# A minibinder on the hydrophobic face of an acetoacetate decarboxylase family protein

A phenylalanine sits on a loop at the edge of this site, offering its ring to a partner. Beside it lie strands rich in leucine, valine and methionine. The target is an acetoacetate decarboxylase family protein from Cyanophyceae, and the binder is a helical protein of 89 residues. All structures and effects on binding here are computed, and none has been tested by experiment.

Target sequence: MTTQSAIPNTQQYPAAPWSLQGRALVSVQTVDVAAMREFLPAALDVIQIFPGKTLGGVYLSSYEEGSVLTYNELIVFCGLTRYGDRIGPWVTHIYVDNPRSVAGGREIWGLPKEMASFRWTAGENPQVAVYQDDQLLCRLKYHSQFPGVPVSLPPFLGAFSLLHSNFVWFKAQGRAKTHLLMGAEVEVPSDSPFAPLKLNHPLMAFNLEDFAISIDQPRVQHLS

Starting binder: SADDDIQKIIDMLSNKDSDILEIIELQAKLTTEKDLKKLLDKIAEKAKDESPAVQELVKQFQKKFDKAEVVEDKGATVYILAIIFLFVE

Predicted complex (target, then binder):
């Protein structure tokens, strides 16, 4: 029936909202506004937290038993960005290890998910490394953590993406027992697609334990 | 003035209807270490009525701010924003 070698949208995936649980590591740093412009749609404004600077980082998660899909995820994010009265990060790159998550992410939210592989290491040198075609994309490692604090996603915060050439915005409700990390390091090789963002200077990083998130159906954003 | 902007941020954090974008924009106008530290200490006072774990987290952000001023001044605003986001609904 198909004239193509593959039909990605034949993958079955759950309808939104997606309820996911597990754990995550997040790094946060400043990002040069000039460096992020090549990844940003022209219509989005960058919210500068300091002249020439915005936020950015990496988010690495493992969605485990009890989730609507089980998989690992790397999100590369920049911004706060703004469109009209909505605020949220821009996802420049996103990688997962479940083809159903690729299909659902692309078709529901317009997130440009690609397949990658993930290696989580526990113990004395905890870390996660992400590979595509045997090439390291990103690694986050840390030494230890502080006691956890319950934290929730701020209710004003969502995320932007392009779905079928429309800007969309979607919110998530999330909470975790959040541990500030000590000795966190992020490695991004120079041949990584997101190397220009220079995300190897984390100012803080977190371990999100007992992480639960629900990702809402997107809403189209129109110029008002 | 910087003192007016700092006071406006503090007032807005006590009002649940405040516009987070305006808070971020006011914070971004503060460019000196002295003004940023003044804001940080004032917003950290909001933690005094919180749990011991929240108080410890805020104390660690203050500590990181103090150390960052030696290495990377422009990055120190991230710790201020982390505390602001902790207390914004």

The loop phenylalanine is the target's F50. At the start, binder helices 2, 4 and 5 supply most of the contacts. Each mutant is made from the best design so far and compared with it.

## Q27→N + P52→E

Binder Q27, in helix 2, only grazes the target's I49, and P52, in helix 4, has no lasting contact. The mutant ranks about level with the start, which is retained. Neither new residue engages the target, and small adjustments along helix 4 bring no net gain.

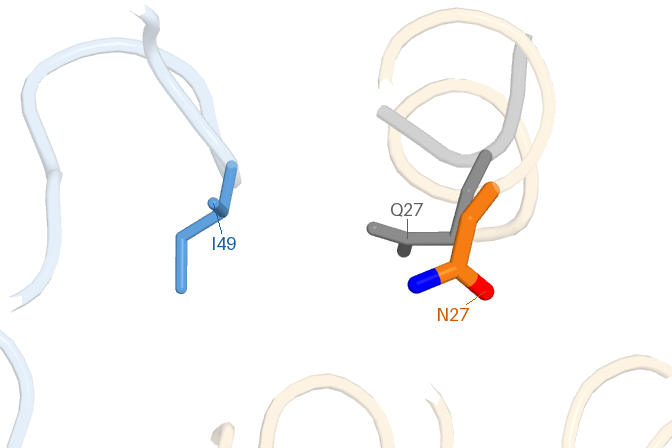
Q27→N near target I49, with the old side chain in gray, the new one in orange and target residues in blue. Here and below, any dashes link polar atoms that lie close in one sampled model; a bond that most other predictions lack is treated as absent in the text.

## L57→R + E89→S

Binder L57, in helix 4, rests against the target's V149 and L180, while terminal E89 brushes P155. This pair underperforms badly in silico and is dropped. No reliable binding arrangement emerges. A charged arginine between hydrophobic side chains is a plausible cause, but the two replacements cannot be separated.

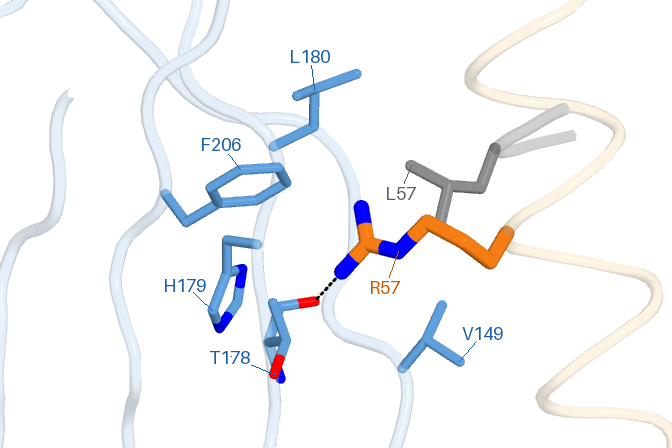
L57→R among target V149, L180 and F206.

## A53→N

Binder A53, in helix 4, lies just within reach of the target's G148 and V149. The mutant is predicted to bind far more tightly and becomes the best design so far.

N53 forms a hydrogen bond to the backbone of G148, which alanine's methyl group cannot do. The binder also shifts: K64 and T77 reach the target's M204, D73 reaches L203, and V78 loses its contacts. The new bond probably anchors this arrangement.

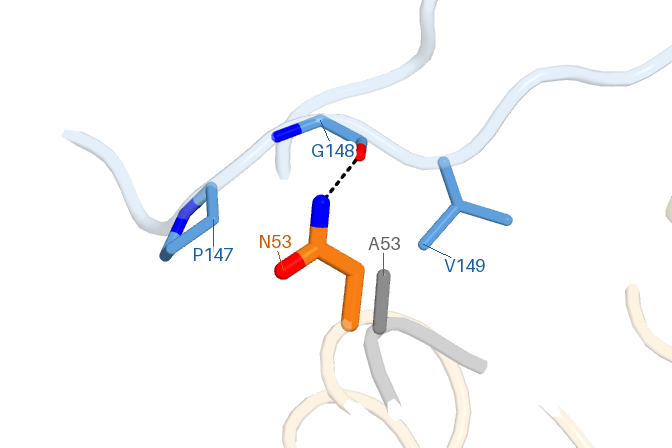
A53→N beside target P147, G148 and V149.

## T31→Q + D73→N

Binder T31, in a loop, touches the target's F50, and D73, in helix 5, touches L203. The mutant comes out far behind in the prediction and is discarded. Q31 moves to the target's P51 and N73 to F50, while the shifted binder loses K64's contact with M204. Either replacement could be responsible.

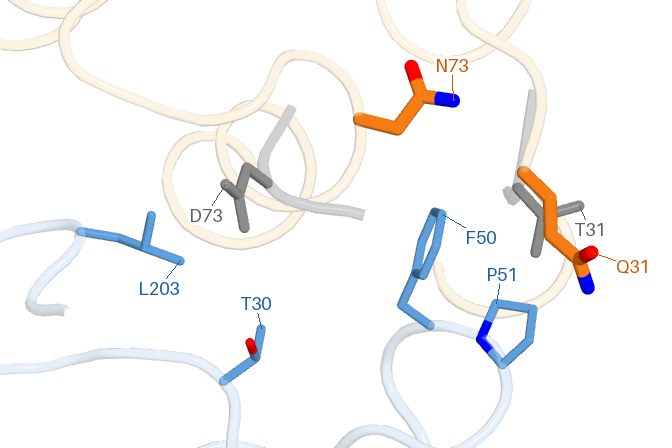
T31→Q + D73→N with target T30, F50, P51 and L203.

## T31→V

Here the binder's threonine against target F50 is replaced alone, by a residue of similar shape without the hydroxyl. The result ranks much lower, so T31 stays. V31 touches both F50 and P51, but the binder moves, parting L57 from the target's V149 and K64 from M204. Both mutants at position 31 disturb the placement, suggesting that threonine helps to set it, although the contacts do not show how.

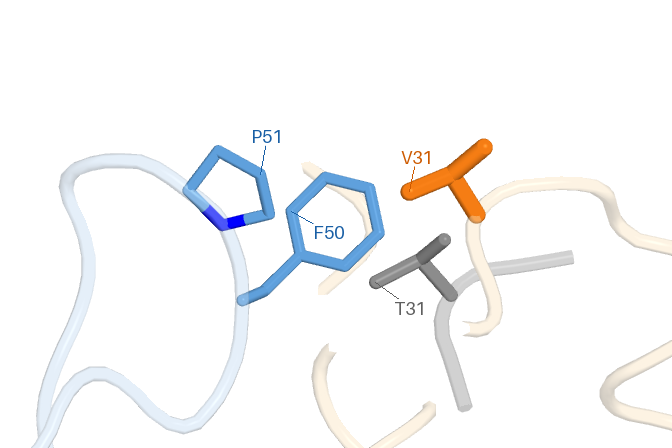
T31→V next to target F50 and P51.

## N53→S + K64→R

Binder N53 holds the hydrogen bond to target G148, and K64, further along helix 4, lies against L180 and M204. Predicted binding is much weaker, and the pair is rejected. S53 loses the bond, R64 only skims the surface, and L57 and Q60 slip off the target's L180. Serine may be too short to reach G148, though arginine may share the blame.

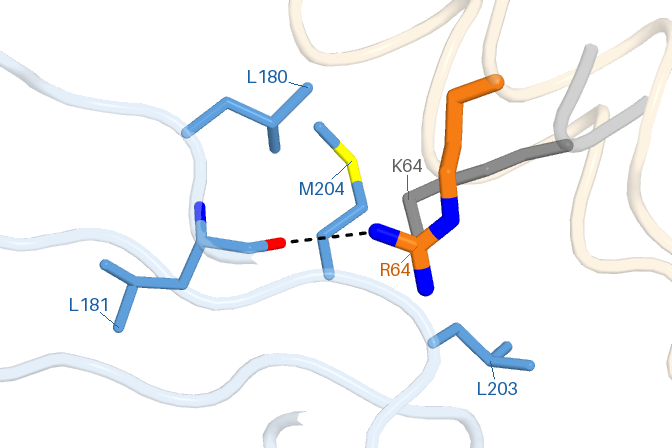
K64→R near target L180, L181, L203 and M204.

## E72→L + Y79→L

Both positions are in binder helix 5. E72 touches the target's F50 and K53, and Y79 touches I49 and L55. The mutant outperforms the best design so far in silico, and both replacements are carried forward.

L72 keeps glutamate's partners and adds the target's T30. L79 keeps I49 and gives up L55. A compact, nonpolar leucine may fit here more easily than tyrosine, but this mutant alone cannot assign the credit.

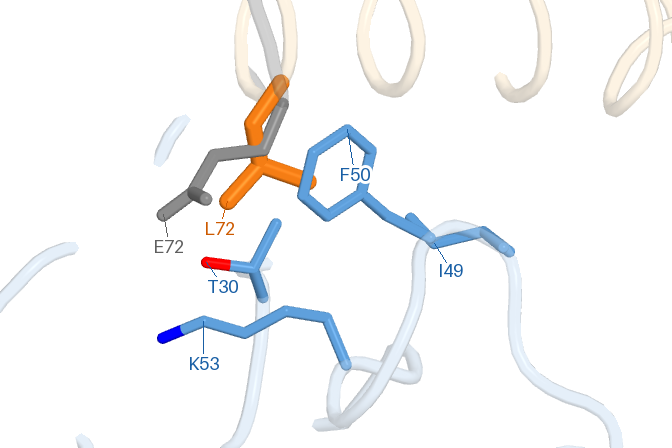
E72→L among target T30, I49, F50 and K53.

## L72→E

This reversal removes the binder leucine lying against target T30, F50 and K53, while keeping L79. The ranking hardly moves, and L72 is retained. E72 loses T30 but forms a salt bridge with K53, so charge pairing and hydrophobic contact seem interchangeable here. By inference, Y79→L supplies most of the preceding gain.

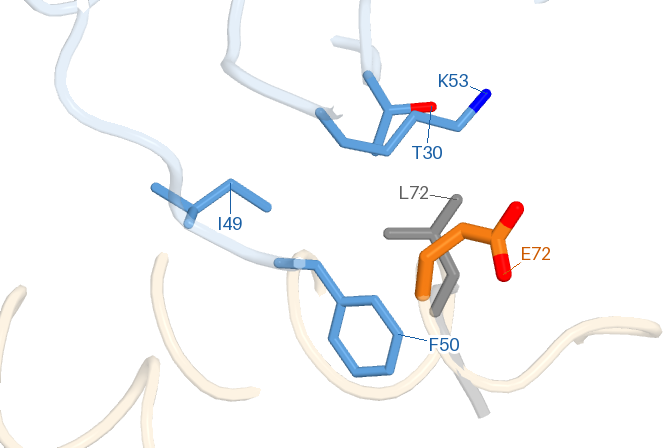
L72→E with target T30, I49, F50 and K53.

## F87→S

Binder F87, at the end of helix 5, makes a backbone-to-backbone hydrogen bond with the target's S152 and lays its side chain against P154. The prediction is essentially unchanged, and F87 stays. Serine loses P154 but keeps the bond, which needs no particular side chain. The ring appears dispensable.

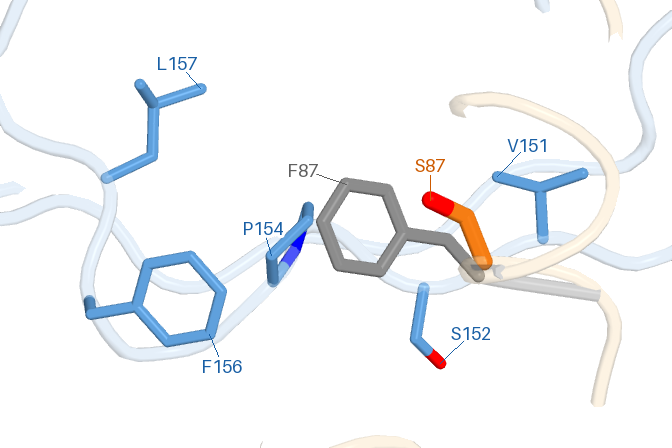
F87→S beside target S152, P154 and F156.

## L57→F + F87→H

Binder L57 contacts the target's V149 and L180, and F87 contacts S152 and P154. The mutant comes out even and is not adopted. F57 keeps leucine's partners and reaches the target's F206, while H87 preserves the contacts of F87. Position 57 apparently has room for a larger hydrophobic residue, with no evident benefit.

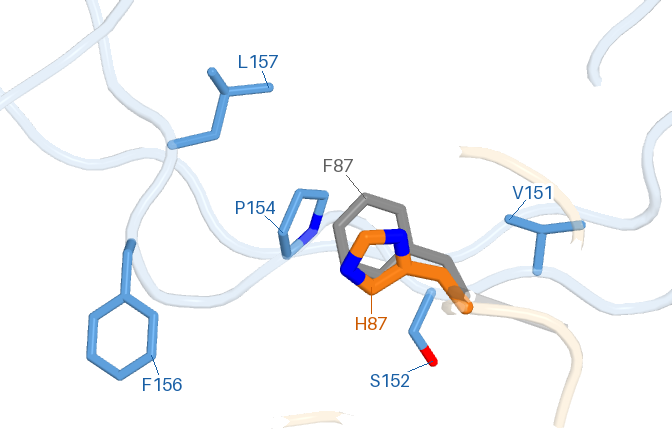
F87→H beside target S152, P154 and F156.

## F61→Y + A76→E

Binder F61, in helix 4, sits against the target's L180, M204 and F206. A76, in helix 5, lightly touches T30, I49, L55 and L203. This mutant ranks far lower and is set aside. The model finds no dependable placement for it. Both replacements put polar groups into largely hydrophobic surroundings, and either could be costly to bury.

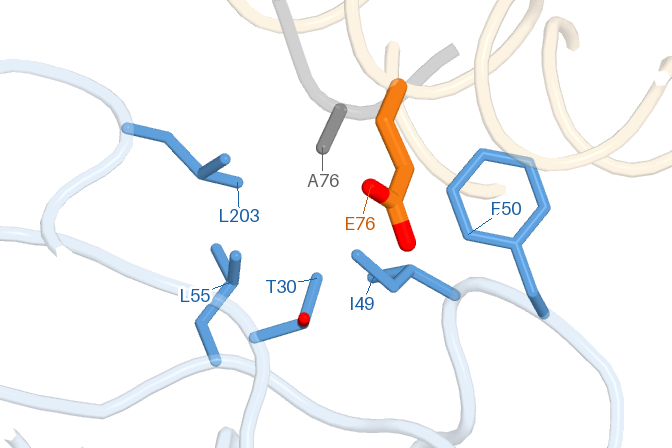
A76→E among target T30, I49, L55 and L203.

## I84→L

Binder I84, in helix 5, leans on the target's F206. The two isomers perform alike in silico, so isoleucine remains. L84 keeps F206 and adds V151, suggesting that this hydrophobic spot tolerates either branching pattern.

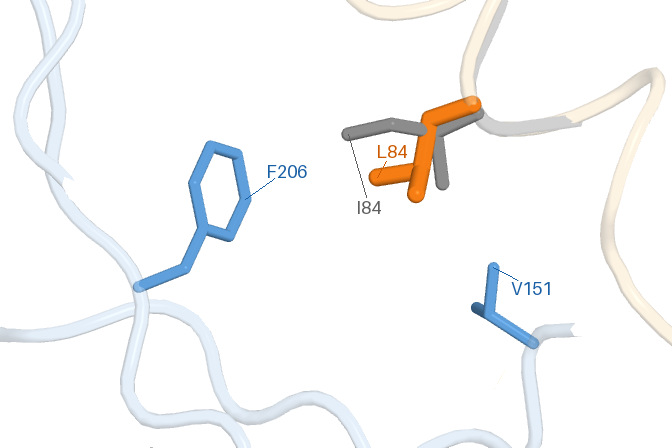
I84→L near target V151 and F206.

## L40→I

Binder L40, in helix 3, makes no persistent contact with the target. Predicted binding stays about the same, and L40 is kept. I40 is also out of contact, and so conservative a replacement probably leaves the fold intact.

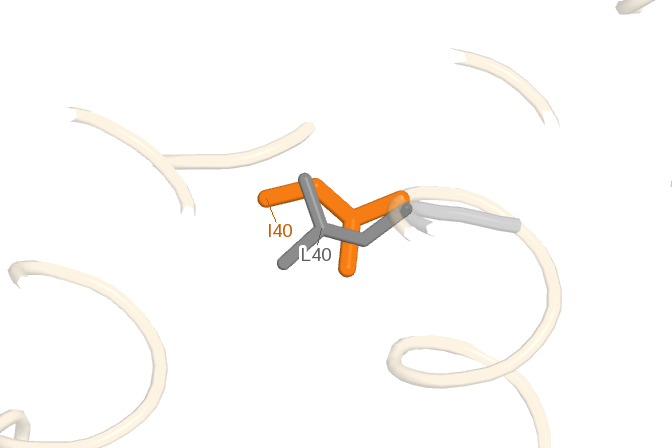
L40→I, with no target residue close enough to be drawn.

## I24→S + E89→G

Binder I24, in helix 2, grazes the target's I47 and L80. E89 now lies along P150, V151 and S152, with a backbone hydrogen bond to P150 and another hydrogen bond to S152. The mutant falls far behind in the prediction and is abandoned. Its position on the target is uncertain. Glycine may loosen the terminus, or serine may weaken the packing around helix 2; neither is tested alone.

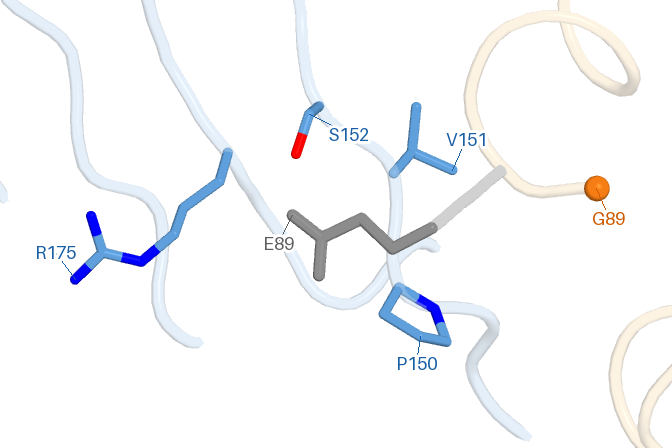
E89→G near target P150, V151, S152 and R175, with the mutant laid onto the earlier design's pose.

## V88→I

Binder V88, in the terminal loop, touches the target's V149. The mutant ranks no differently to any clear degree, so valine stays. I88 meets the same residue, and its extra carbon finds no new partner.

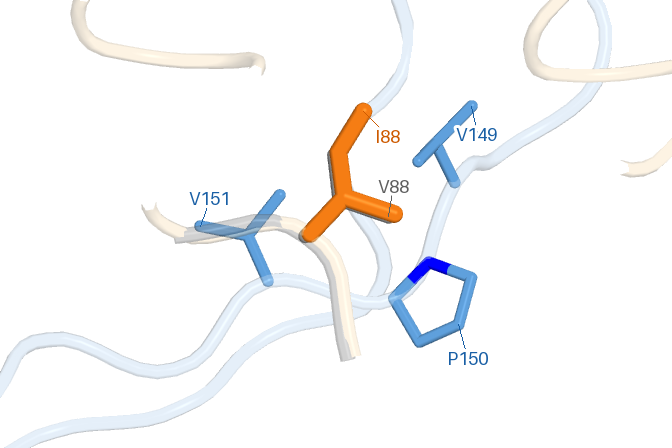
V88→I beside target V149, P150 and V151.

## F87→M

Methionine replaces the binder phenylalanine that lies on target P154 and bonds through its backbone to S152. The computed outcome is a near tie, and F87 is retained. M87 keeps the bond and spreads along the target from V151 to P154. As with serine and histidine, the conserved backbone bond seems to matter more than the side chain.

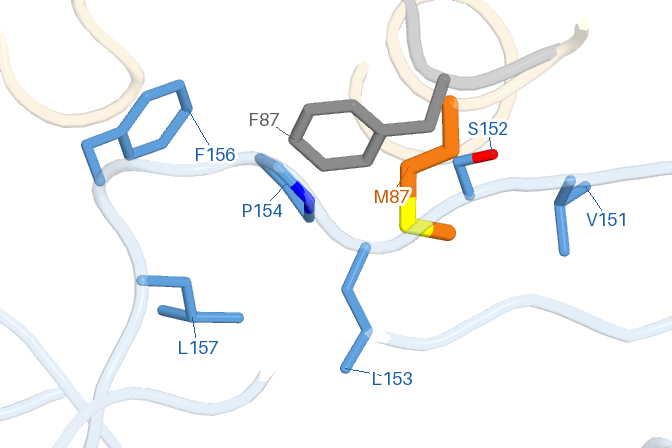
F87→M along target V151, S152, L153 and P154.

## What the target wants from a binder

The best design overall carries A53→N + E72→L + Y79→L. It ranks far higher than the start, and its interface is modelled with confidence.

Final binder: SADDDIQKIIDMLSNKDSDILEIIELQAKLTTEKDLKKLLDKIAEKAKDESPNVQELVKQFQKKFDKAEVVLDKGATVLILAIIFLFVE

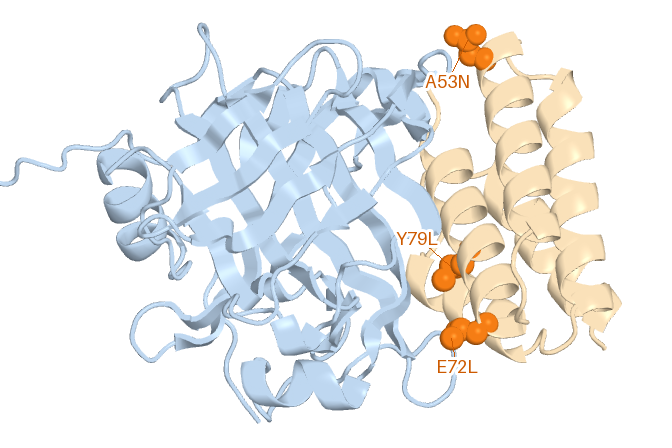
The final complex, with the target in pale blue, the binder in pale orange and side chains that differ from the start as orange spheres.

The predictions favor a hydrophobic center with hydrogen bonds at its edge. Binder L57, F61, I80 and I84 cover the target's V149, L180, M204 and F206, while I20 and L21 cover the patch around I87. Asparagine at binder position 53, bonded to the backbone of target G148, gives the clearest single gain. Leucine appears preferable to tyrosine at 79, against target I49.

Binder position 72 accepts leucine or glutamate, 84 and 88 accept similar aliphatic residues, and 87 takes varied side chains while its backbone pairs with target S152. Extra contacts at these positions bring no clear predicted gain.

The predictions favor keeping binder T31 and, on the less certain evidence of paired replacements, I24, K64, D73 and E89. With the same caution, they argue against charge at 57 or 76, a hydroxyl on the ring at 61, and serine in place of the asparagine at 53.